Designing a helical minibinder against ChsH2

The site on this target, the bacterial ChsH2 C-terminal OB-fold domain-containing protein, poses a problem of mixed chemistry. Greasy and aromatic side chains lie among threonines, arginines and exposed backbone groups, so a binder has to cover nonpolar surface while satisfying its polar neighbours. The starting design, 63 residues long, approaches it with two helices. All structures and binding outcomes here are predictions, with no affinity measurements behind them.

Target sequence: MPPEVLSAPLIVEFPFTRSTGPVLGAFLTGLRERVVLGARGSDGRVLCPPAEYDPVTAEELTELVPLGRLGTVTTWAWNERPRPYQPLDTPFAWVLVRLDGADTALLHALDAPRHAVHTGLRVAIRWAEERSGAITDIACFEPAPDTAEGPAV

Starting binder: MEEFEELEEYTEEQKRRIDDLKYPAEYQDDLYKDDPRILKMVKEALKDLAENLLEEIKEDLER

The predicted pose of the binder on its target:
């Protein structure tokens, strides 16, 4: 069989592949088990996805914080023509979602009709059926069934 | 995310939303580095998100 891959040198532009650091590794492993982890920095902020190093001190982060599956859309952009390798194959919104308890946002797809998407929309993680420890273990977000005005206090 | 480097005129709400964009952009290479097709897609998505946010901020400032 011909080695066509070897004849295309532009395909390998950066020959190195680094393994994920221990903090991101823990985050991805957690996703396999439907656990979302953030990391707490020295300023008390919870970073999700977590950074390997504290943005303030540059020291390795060690305090992992479990988060839930609910969050709020902080920014969105409509994707009318999904391309191969994207999380959904029908039109969807790219969103930044701040999970409850996180002080940073997570990028993913939102499976919702265009007219329902807005900043402030409450959303929940939809987990992939088969998970391998990758960001694709989150299949997408979807509108949350319970809103802020729903539950009695 | 160089479009947001001059932030002295933004409200605290606008600053938070800009920070939401900067954080994923800072870590996108590490999170997606094993698949260059996904990494490219993520960078394009973040660019679209940043352009939409910037346009919204510009409209708010002109009101």
């Amino acid at each position: 069989m011909p080695p066509e891959v070897l004849s295309a040198p532009l395909i390998v532009e950066f020959p190195f592949t680094r393994s994920t650091g221990p903090v991101l590794g823990a985050f991805l492993t957690g996703l396999r088990e439907r656990v979302v982890l953030g990391a707490r920095g020295s300023d008390g902020r919870v970073l999700c996805p977590p950074a390997e190093y504290d943005p303030v001190t540059a020291e390795e982060l060690t305090e992992l914080v479990p988060l839930g599956r609910l969050g709020t859309v902080t920014t969105w952009a409509w994707n009318e023509r999904p391309r191969p390798y994207q999380p959904l194959d029908t039109p969807f919104a790219w969103v930044l979602v701040r999970l409850d308890g996180a002080d940073t946002a997570l990028l993913h797809a939102l499976d919702a009709p265009r007219h329902a998407v807005h900043t402030g929309l409450r959303v929940a993680i939809r987990w992939a059926e088969e998970r391998s420890g990758a960001i694709t273990d989150i299949a997408c977000f979807e509108p949350a069934p319970d809103t802020a005005e729903g539950p009695a206090v | 995310m160089e479009e947001f480097e001059e932030l002295e005129e933004y409200t605290e709400e606008q600053k938070r939303r800009i920070d939401d964009l900067k954080y994923p952009a800072e870590y996108q290479d590490d999170l997606y580095k094993d698949d260059p097709r996904i990494l490219k897609m993520v960078k394009e998505a973040l660019k679209d998100l940043a352009e939409n946010l910037l346009e919204e901020i510009k409209e708010d400032l002109e009101r």

Each round edits the running best, which at first is the starting design. Residues belong to the binder unless marked as the target's.

Round 1. P36N, A45L and L46V alter the second helix, where A45 rests on target W94, L46 meets target L107 and P36 has no lasting partner. The set is predicted to weaken binding sharply and is dropped. The variant has no reliable placement on the target. Leucine may be too large for the space beside the tryptophan, though the other edits could also be responsible.

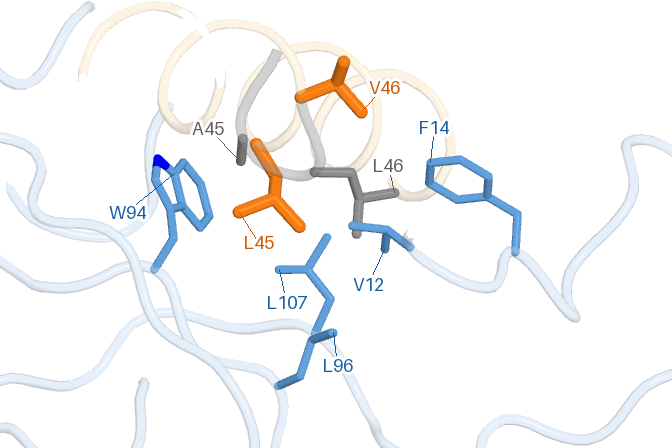
A45L and L46V near target W94, L96 and L107, with old side chains gray, new ones orange and target residues blue. The close-ups each come from a single predicted structure, whose polar contacts are dashed; the text follows the consensus of the predictions, so the two can differ.

Round 2. D20N, L21F and Y32K change the first helix. D20 hydrogen-bonds to target T74, pairs with target R98 and touches target A105, while L21 and Y32 cover target L96 and I135, respectively. Predicted binding is far weaker, so the starting design stays. No dependable docking emerges, perhaps because a salt bridge and two nonpolar contacts are disturbed at once.

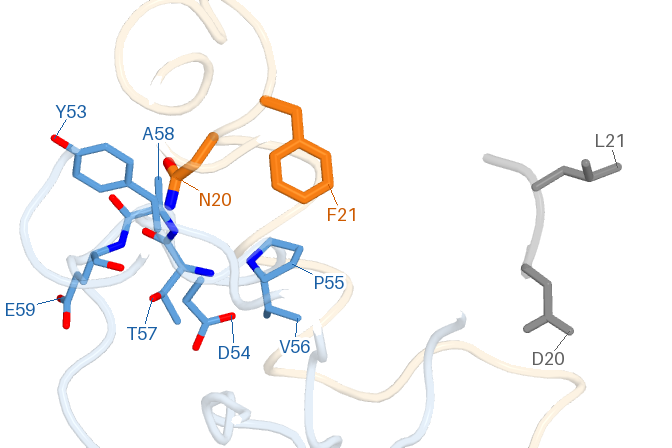
D20N and L21F, with the variant laid onto the earlier design's pose and target residues Y53 to E59 drawn.

Round 3. K33G and R37E remove two positive charges. Loop residue K33 lies against the like-charged target R18 and hydrogen-bonds to the target S19 backbone, and R37 leans on target Y85. Binding is predicted to stay about level, and neither edit is kept. Both positions lose their contacts, as does P24 with target L96. Relief of charge repulsion may offset the losses, or these contacts may be worth little.

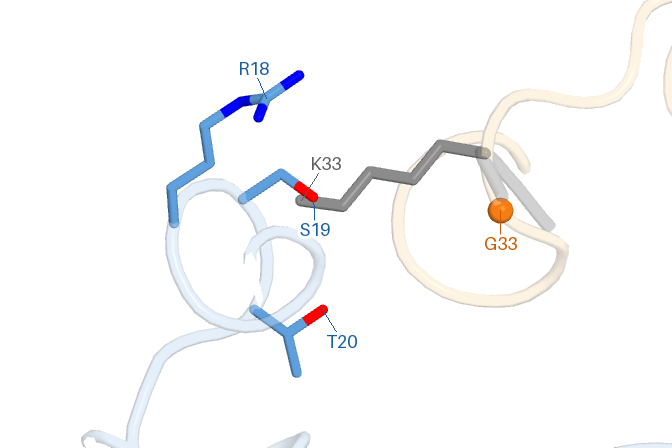
K33G beside target R18, S19 and T20.

Round 4. I38Q and L49I act on the second helix. I38 grazes target Y85, whereas L49 sits among target T75, W76, A77, W94 and L96. The pair is predicted to strengthen binding and becomes the running best. Q38 still only grazes the tyrosine, but I49 adds target V95, and R17 gains a hydrogen bond to target T75. Isoleucine's branching may fit these strands better, although its effect is not isolated.

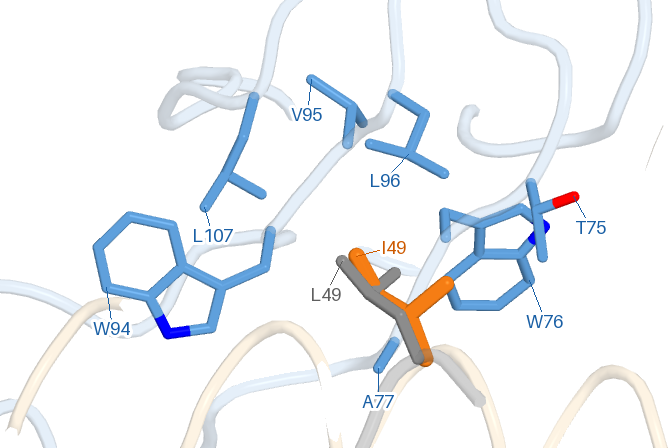
L49I among target T75, W76, A77, W94, V95 and L96.

Round 5. L31S and L53H replace two leucines with polar residues. L31 occupies a patch formed by target L24, F27, P49 and I135, and L53 skims target T75. A large weakening of binding is predicted, and the edits are discarded. The binder can no longer be placed with confidence. L31S is the likelier cause, since a small hydroxyl side chain would cover that greasy patch poorly.

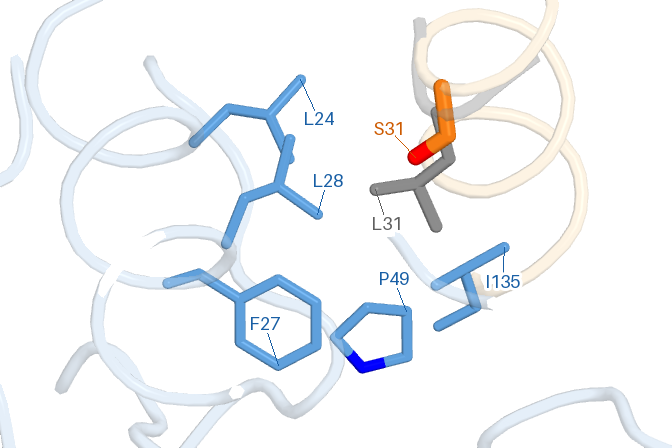
L31S beside target L24, F27, L28, P49 and I135.

Round 6. R16Q is combined with R37E. R16 lies along target R98 despite their shared charge, and R37 now both touches and hydrogen-bonds to target Y85. Together they are predicted to weaken binding and are set aside. Q16 hardly reaches the target arginine, E37 lets go of the tyrosine, and L31 slips off target I135. Lost contact seems to outweigh any relief of repulsion. R37E was part of a neutral pair in round 3, which casts suspicion on R16Q, but the background has since changed.

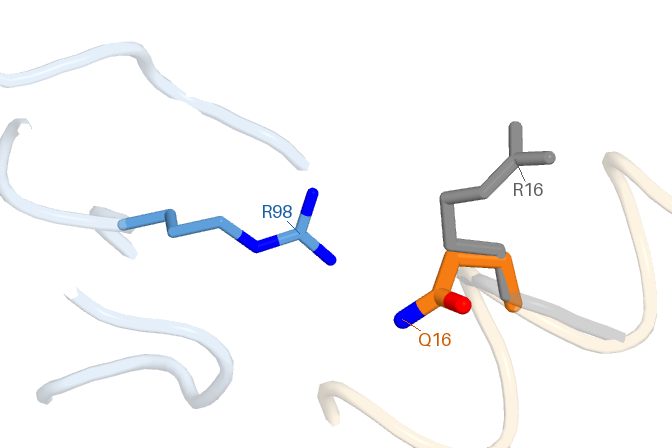
R16Q next to target R98.

Round 7. Y32R alone replaces the ring that covers target I135. Predicted binding weakens, leaving the round 4 design in place. R32 still touches the isoleucine and adds a hydrogen bond to the target L107 backbone, while Q28 shifts from target P49 to target L107. The new bond apparently does not repay the cost of putting a charge against nonpolar surface.

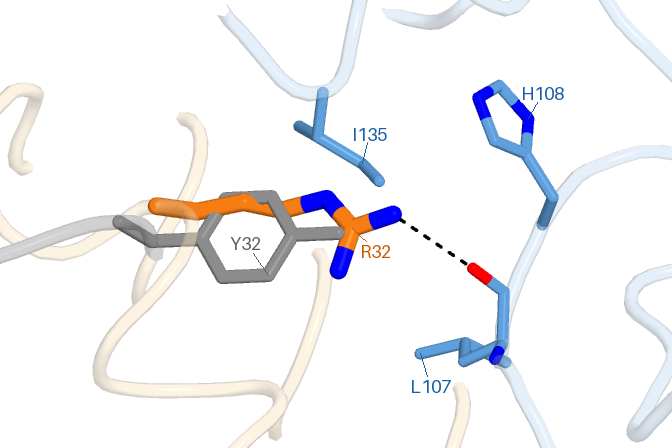
Y32R with target L107, H108 and I135.

Round 8. L31R and E44L change the leucine in the patch around target F27 and a glutamate at the edge of target R83. The variant is predicted to weaken binding and is not retained. Neither new residue holds a contact, and D20 and L21 pull back from target T74 and L96, respectively. Taken with round 5, this suggests that the patch suits neither a small polar residue nor a long charged one.

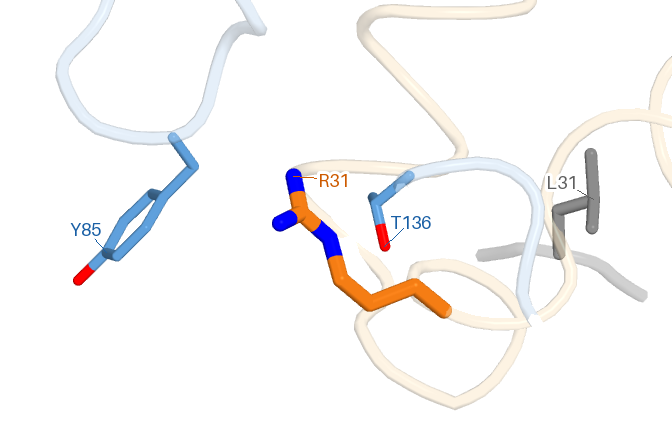
L31R, with the old binder laid onto the new pose and target Y85 and T136 drawn.

Round 9. Y27M, D30E and E55K come together. Y27 rests against target A51 and P55, D30 brushes target L24, and E55 has no regular partner. Stronger binding is predicted, and all three carry forward. M27 lies on target P49, E30 still only brushes the leucine, and K55 stays free. P24 gains target A105 and M41 gains target P87, while hydrogen bonds from R17 to target T75 and from D20 to target T74 disappear. Flexible methionine may follow the proline-rich loop better, but no single edit can be credited.

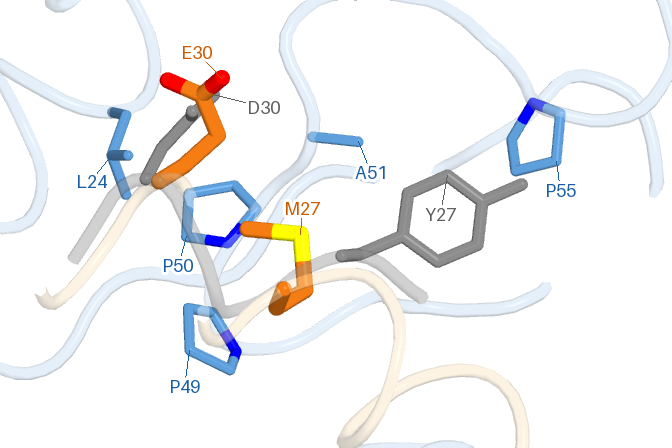
Y27M and D30E near target L24, P49, A51 and P55.

Round 10. Q28E charges a residue that touches target L107, and D34V changes a loop residue with no stable contact. These edits are predicted to weaken binding, so the running best stands. Neither new side chain engages the target, and P24 leaves target A105, although the hydrogen bonds lost in round 9 return. A carboxylate may be unwelcome beside the target leucine, or valine may disturb the binder's loop.

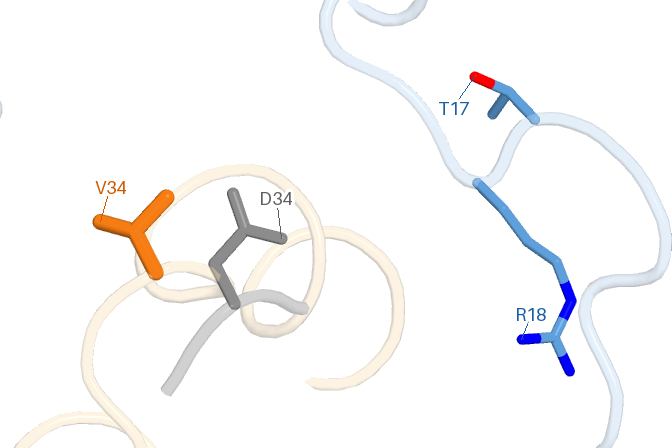
D34V near target T17 and R18.

Round 11. M41E changes a methionine that lies across target Y85, Q86, P87 and W94. This single edit is predicted to strengthen binding and joins the running best. E41 forms a salt bridge with target R83 and a hydrogen bond to target Q86 while staying against target Y85. V42 now meets target W94, and Q38 settles against target Y85. Glutamate probably complements this polar loop, with the neighbouring valine taking over contact with the tryptophan.

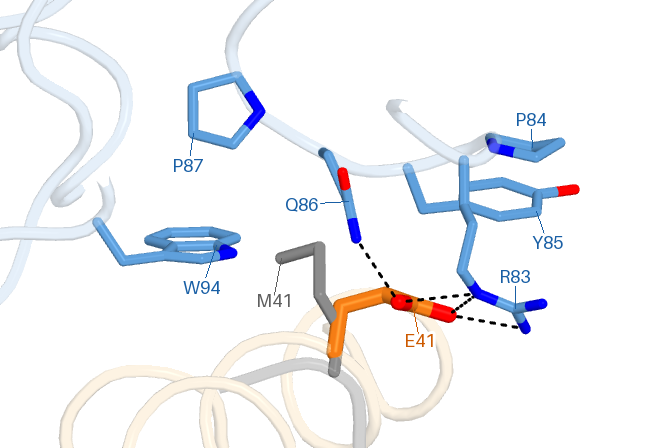
M41E with target R83, Y85, Q86, P87 and W94.

Round 12. M27F and Q38I alter residues that touch target P49 and A51, and target Y85, respectively. The prediction shows essentially no change in binding, and the pair is left out. F27 keeps target P49 and trades target A51 for P50, while I38 stays on the tyrosine. Small gains and losses elsewhere may cancel. Both positions appear tolerant, and the return to I38 hints that L49I mattered more in round 4.

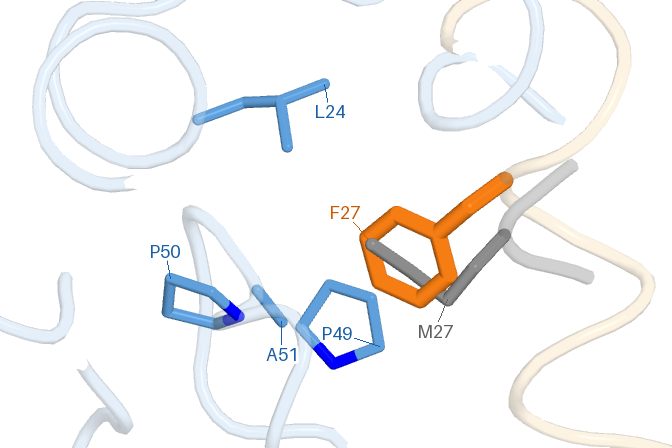
M27F beside target L24, P49, P50 and A51.

Round 13. L21V, Y23N and R37M are tried together. L21 is now only just in reach of target L96, and R37 sits on target Y85. Y23 spans target L47, P49 and T104 and hydrogen-bonds to the backbone of target P49 and A51. Binding is predicted to weaken, and the set is dropped. V21 contacts target L96 and M37 keeps target Y85, but N23 retains only target T104. Asparagine is probably too short to replace tyrosine's ring and far-reaching hydroxyl.

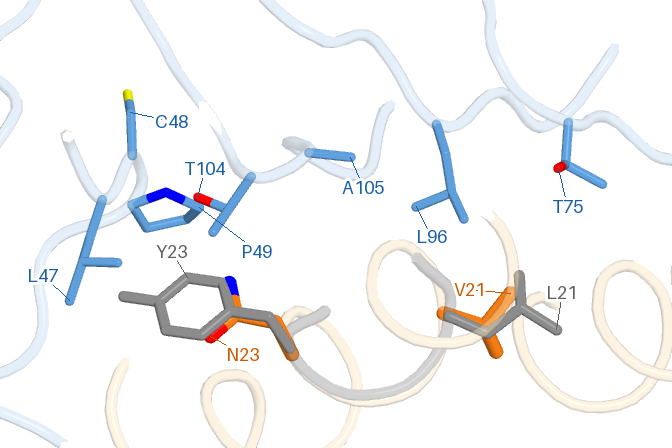
Y23N and L21V among target L47, P49, L96, T104 and A105.

Round 14. R37K, E41Y and L53Q change the residue on target Y85, the glutamate bound to target R83 and Q86, and the leucine skimming target T75. They are predicted to weaken binding greatly and go no further. Y41 touches target R83 but loses the salt bridge and hydrogen bond, K37 scarcely meets target Y85, and Q53 remains marginal. V42 also leaves target W94, and R17 loses hydrogen bonds to target T74 and T119. Round 11 points to the missing glutamate, though both polar replacements of L53 also occur in large predicted losses.

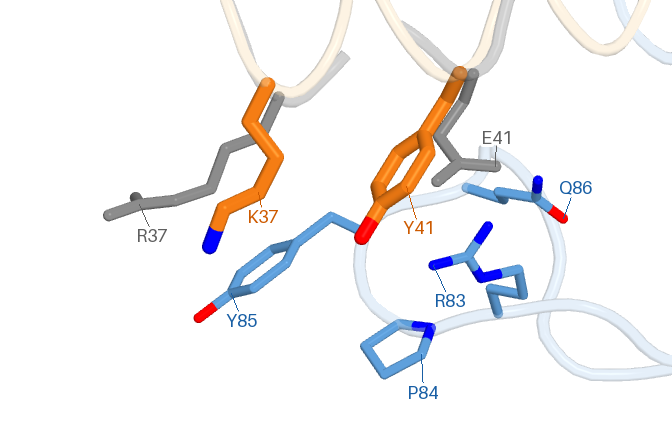
E41Y and R37K beside target R83, P84, Y85 and Q86.

Round 15. E2H and D20E edit two residues that currently have no persistent target contact. Predicted binding is about the same, so the round 11 design remains. H2 stays free, and E20 touches target T74 without forming a salt bridge. The extra length seems to achieve little in this setting.

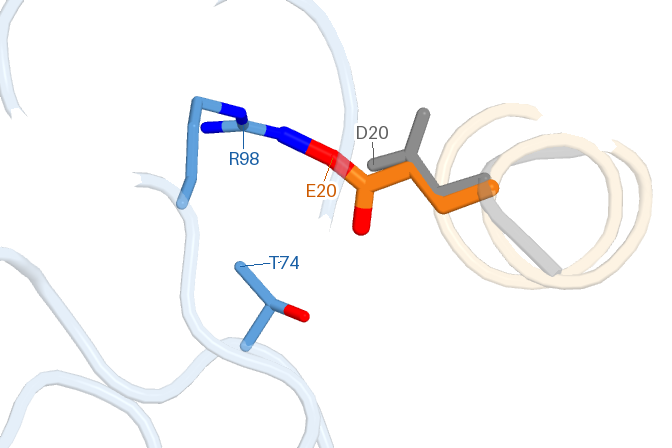
D20E near target T74 and R98.

Round 16. D20E is now paired with P24A. D20 again starts without a partner, while P24 presses on target L96 and A105. This combination is predicted to strengthen binding and becomes the running best. E20 forms a salt bridge with target R98, hydrogen-bonds to target T74 and lies against target T104 and A105. A24 touches its neighbours only lightly, while L21 regains target L96, R16 meets target R98, and R17 exchanges its bond to target T119 for one to target T75. Given round 15, removing proline may let the helix settle so that the glutamate can engage, but P24A is never tested alone.

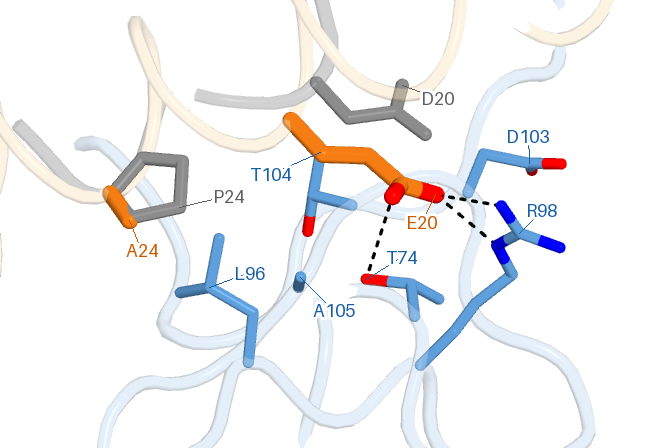
D20E and P24A among target T74, L96, R98, T104 and A105.

Round 17. E9D shortens an acidic loop residue that makes no regular contact. Binding is predicted to be practically unchanged, and the edit is not kept. D9 is equally unengaged, as expected for a residue away from the target.

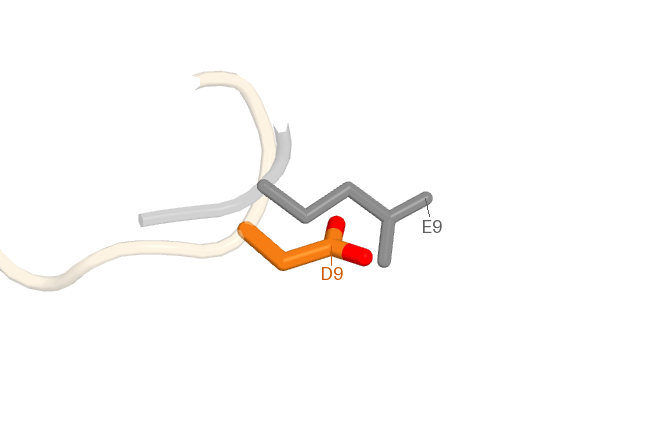
E9D, with no target residue close enough to be drawn.

Round 18. E30D, L31I and E56Y alter the contact of E30 with target L24, that of L31 with target P49 and I135, and the faint one of E56 with target T119. Predicted binding holds roughly steady, and the running best stays. D30 loosens its contact and Y56 makes none, but I31 keeps both partners and adds target L24. Isoleucine likely preserves the nonpolar cover that serine and arginine could not supply.

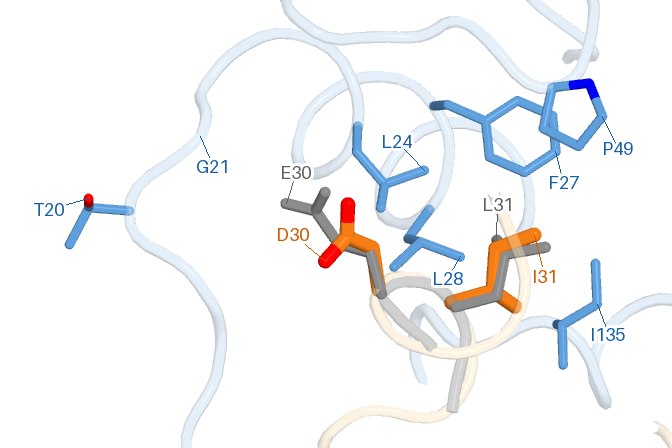
L31I and E30D near target L24, F27, P49 and I135.

The best design overall comes from round 16 and carries D20E, P24A, Y27M, D30E, I38Q, M41E, L49I and E55K. It is predicted to bind far more strongly than the start, with a confidently modelled interface.

Final binder: MEEFEELEEYTEEQKRRIDELKYAAEMQDELYKDDPRQLKEVKEALKDIAENLLKEIKEDLER

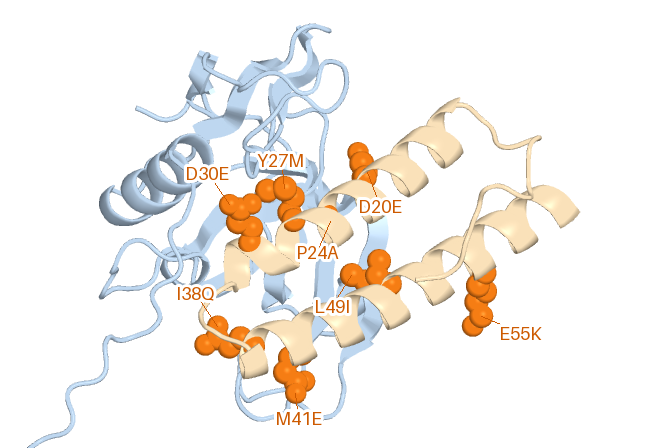
The whole final complex, with the target pale blue, the binder pale orange and side chains that differ from the start as orange spheres.

For this target, the predictions favor a nonpolar centre flanked by acidic partners for its arginines. On the second helix, that means isoleucine at 49 against the strands bearing target W76, W94 and L96, with V42, a small A45 and L46 covering target W94 and L107. On the first, it means leucine or isoleucine at 31 and tyrosine at 32 over target I135, methionine or phenylalanine at 27 on target P49, and Y23 bonding to the backbone of that same target loop.

At the edges, they favor glutamate at 41 for target R83 and Q86, the clearest individual gain, and glutamate at 20 together with alanine at 24 for target R98 and T74, supported by R17 along the target strand. They disfavor arginine at 32 and, less certainly because the edits came in groups, polar residues at 31 or 53, a short side chain at 23, extra bulk at 45 and loss of the acid at 41. An added hydrogen bond or the removal of a like charge does not by itself ensure stronger predicted binding.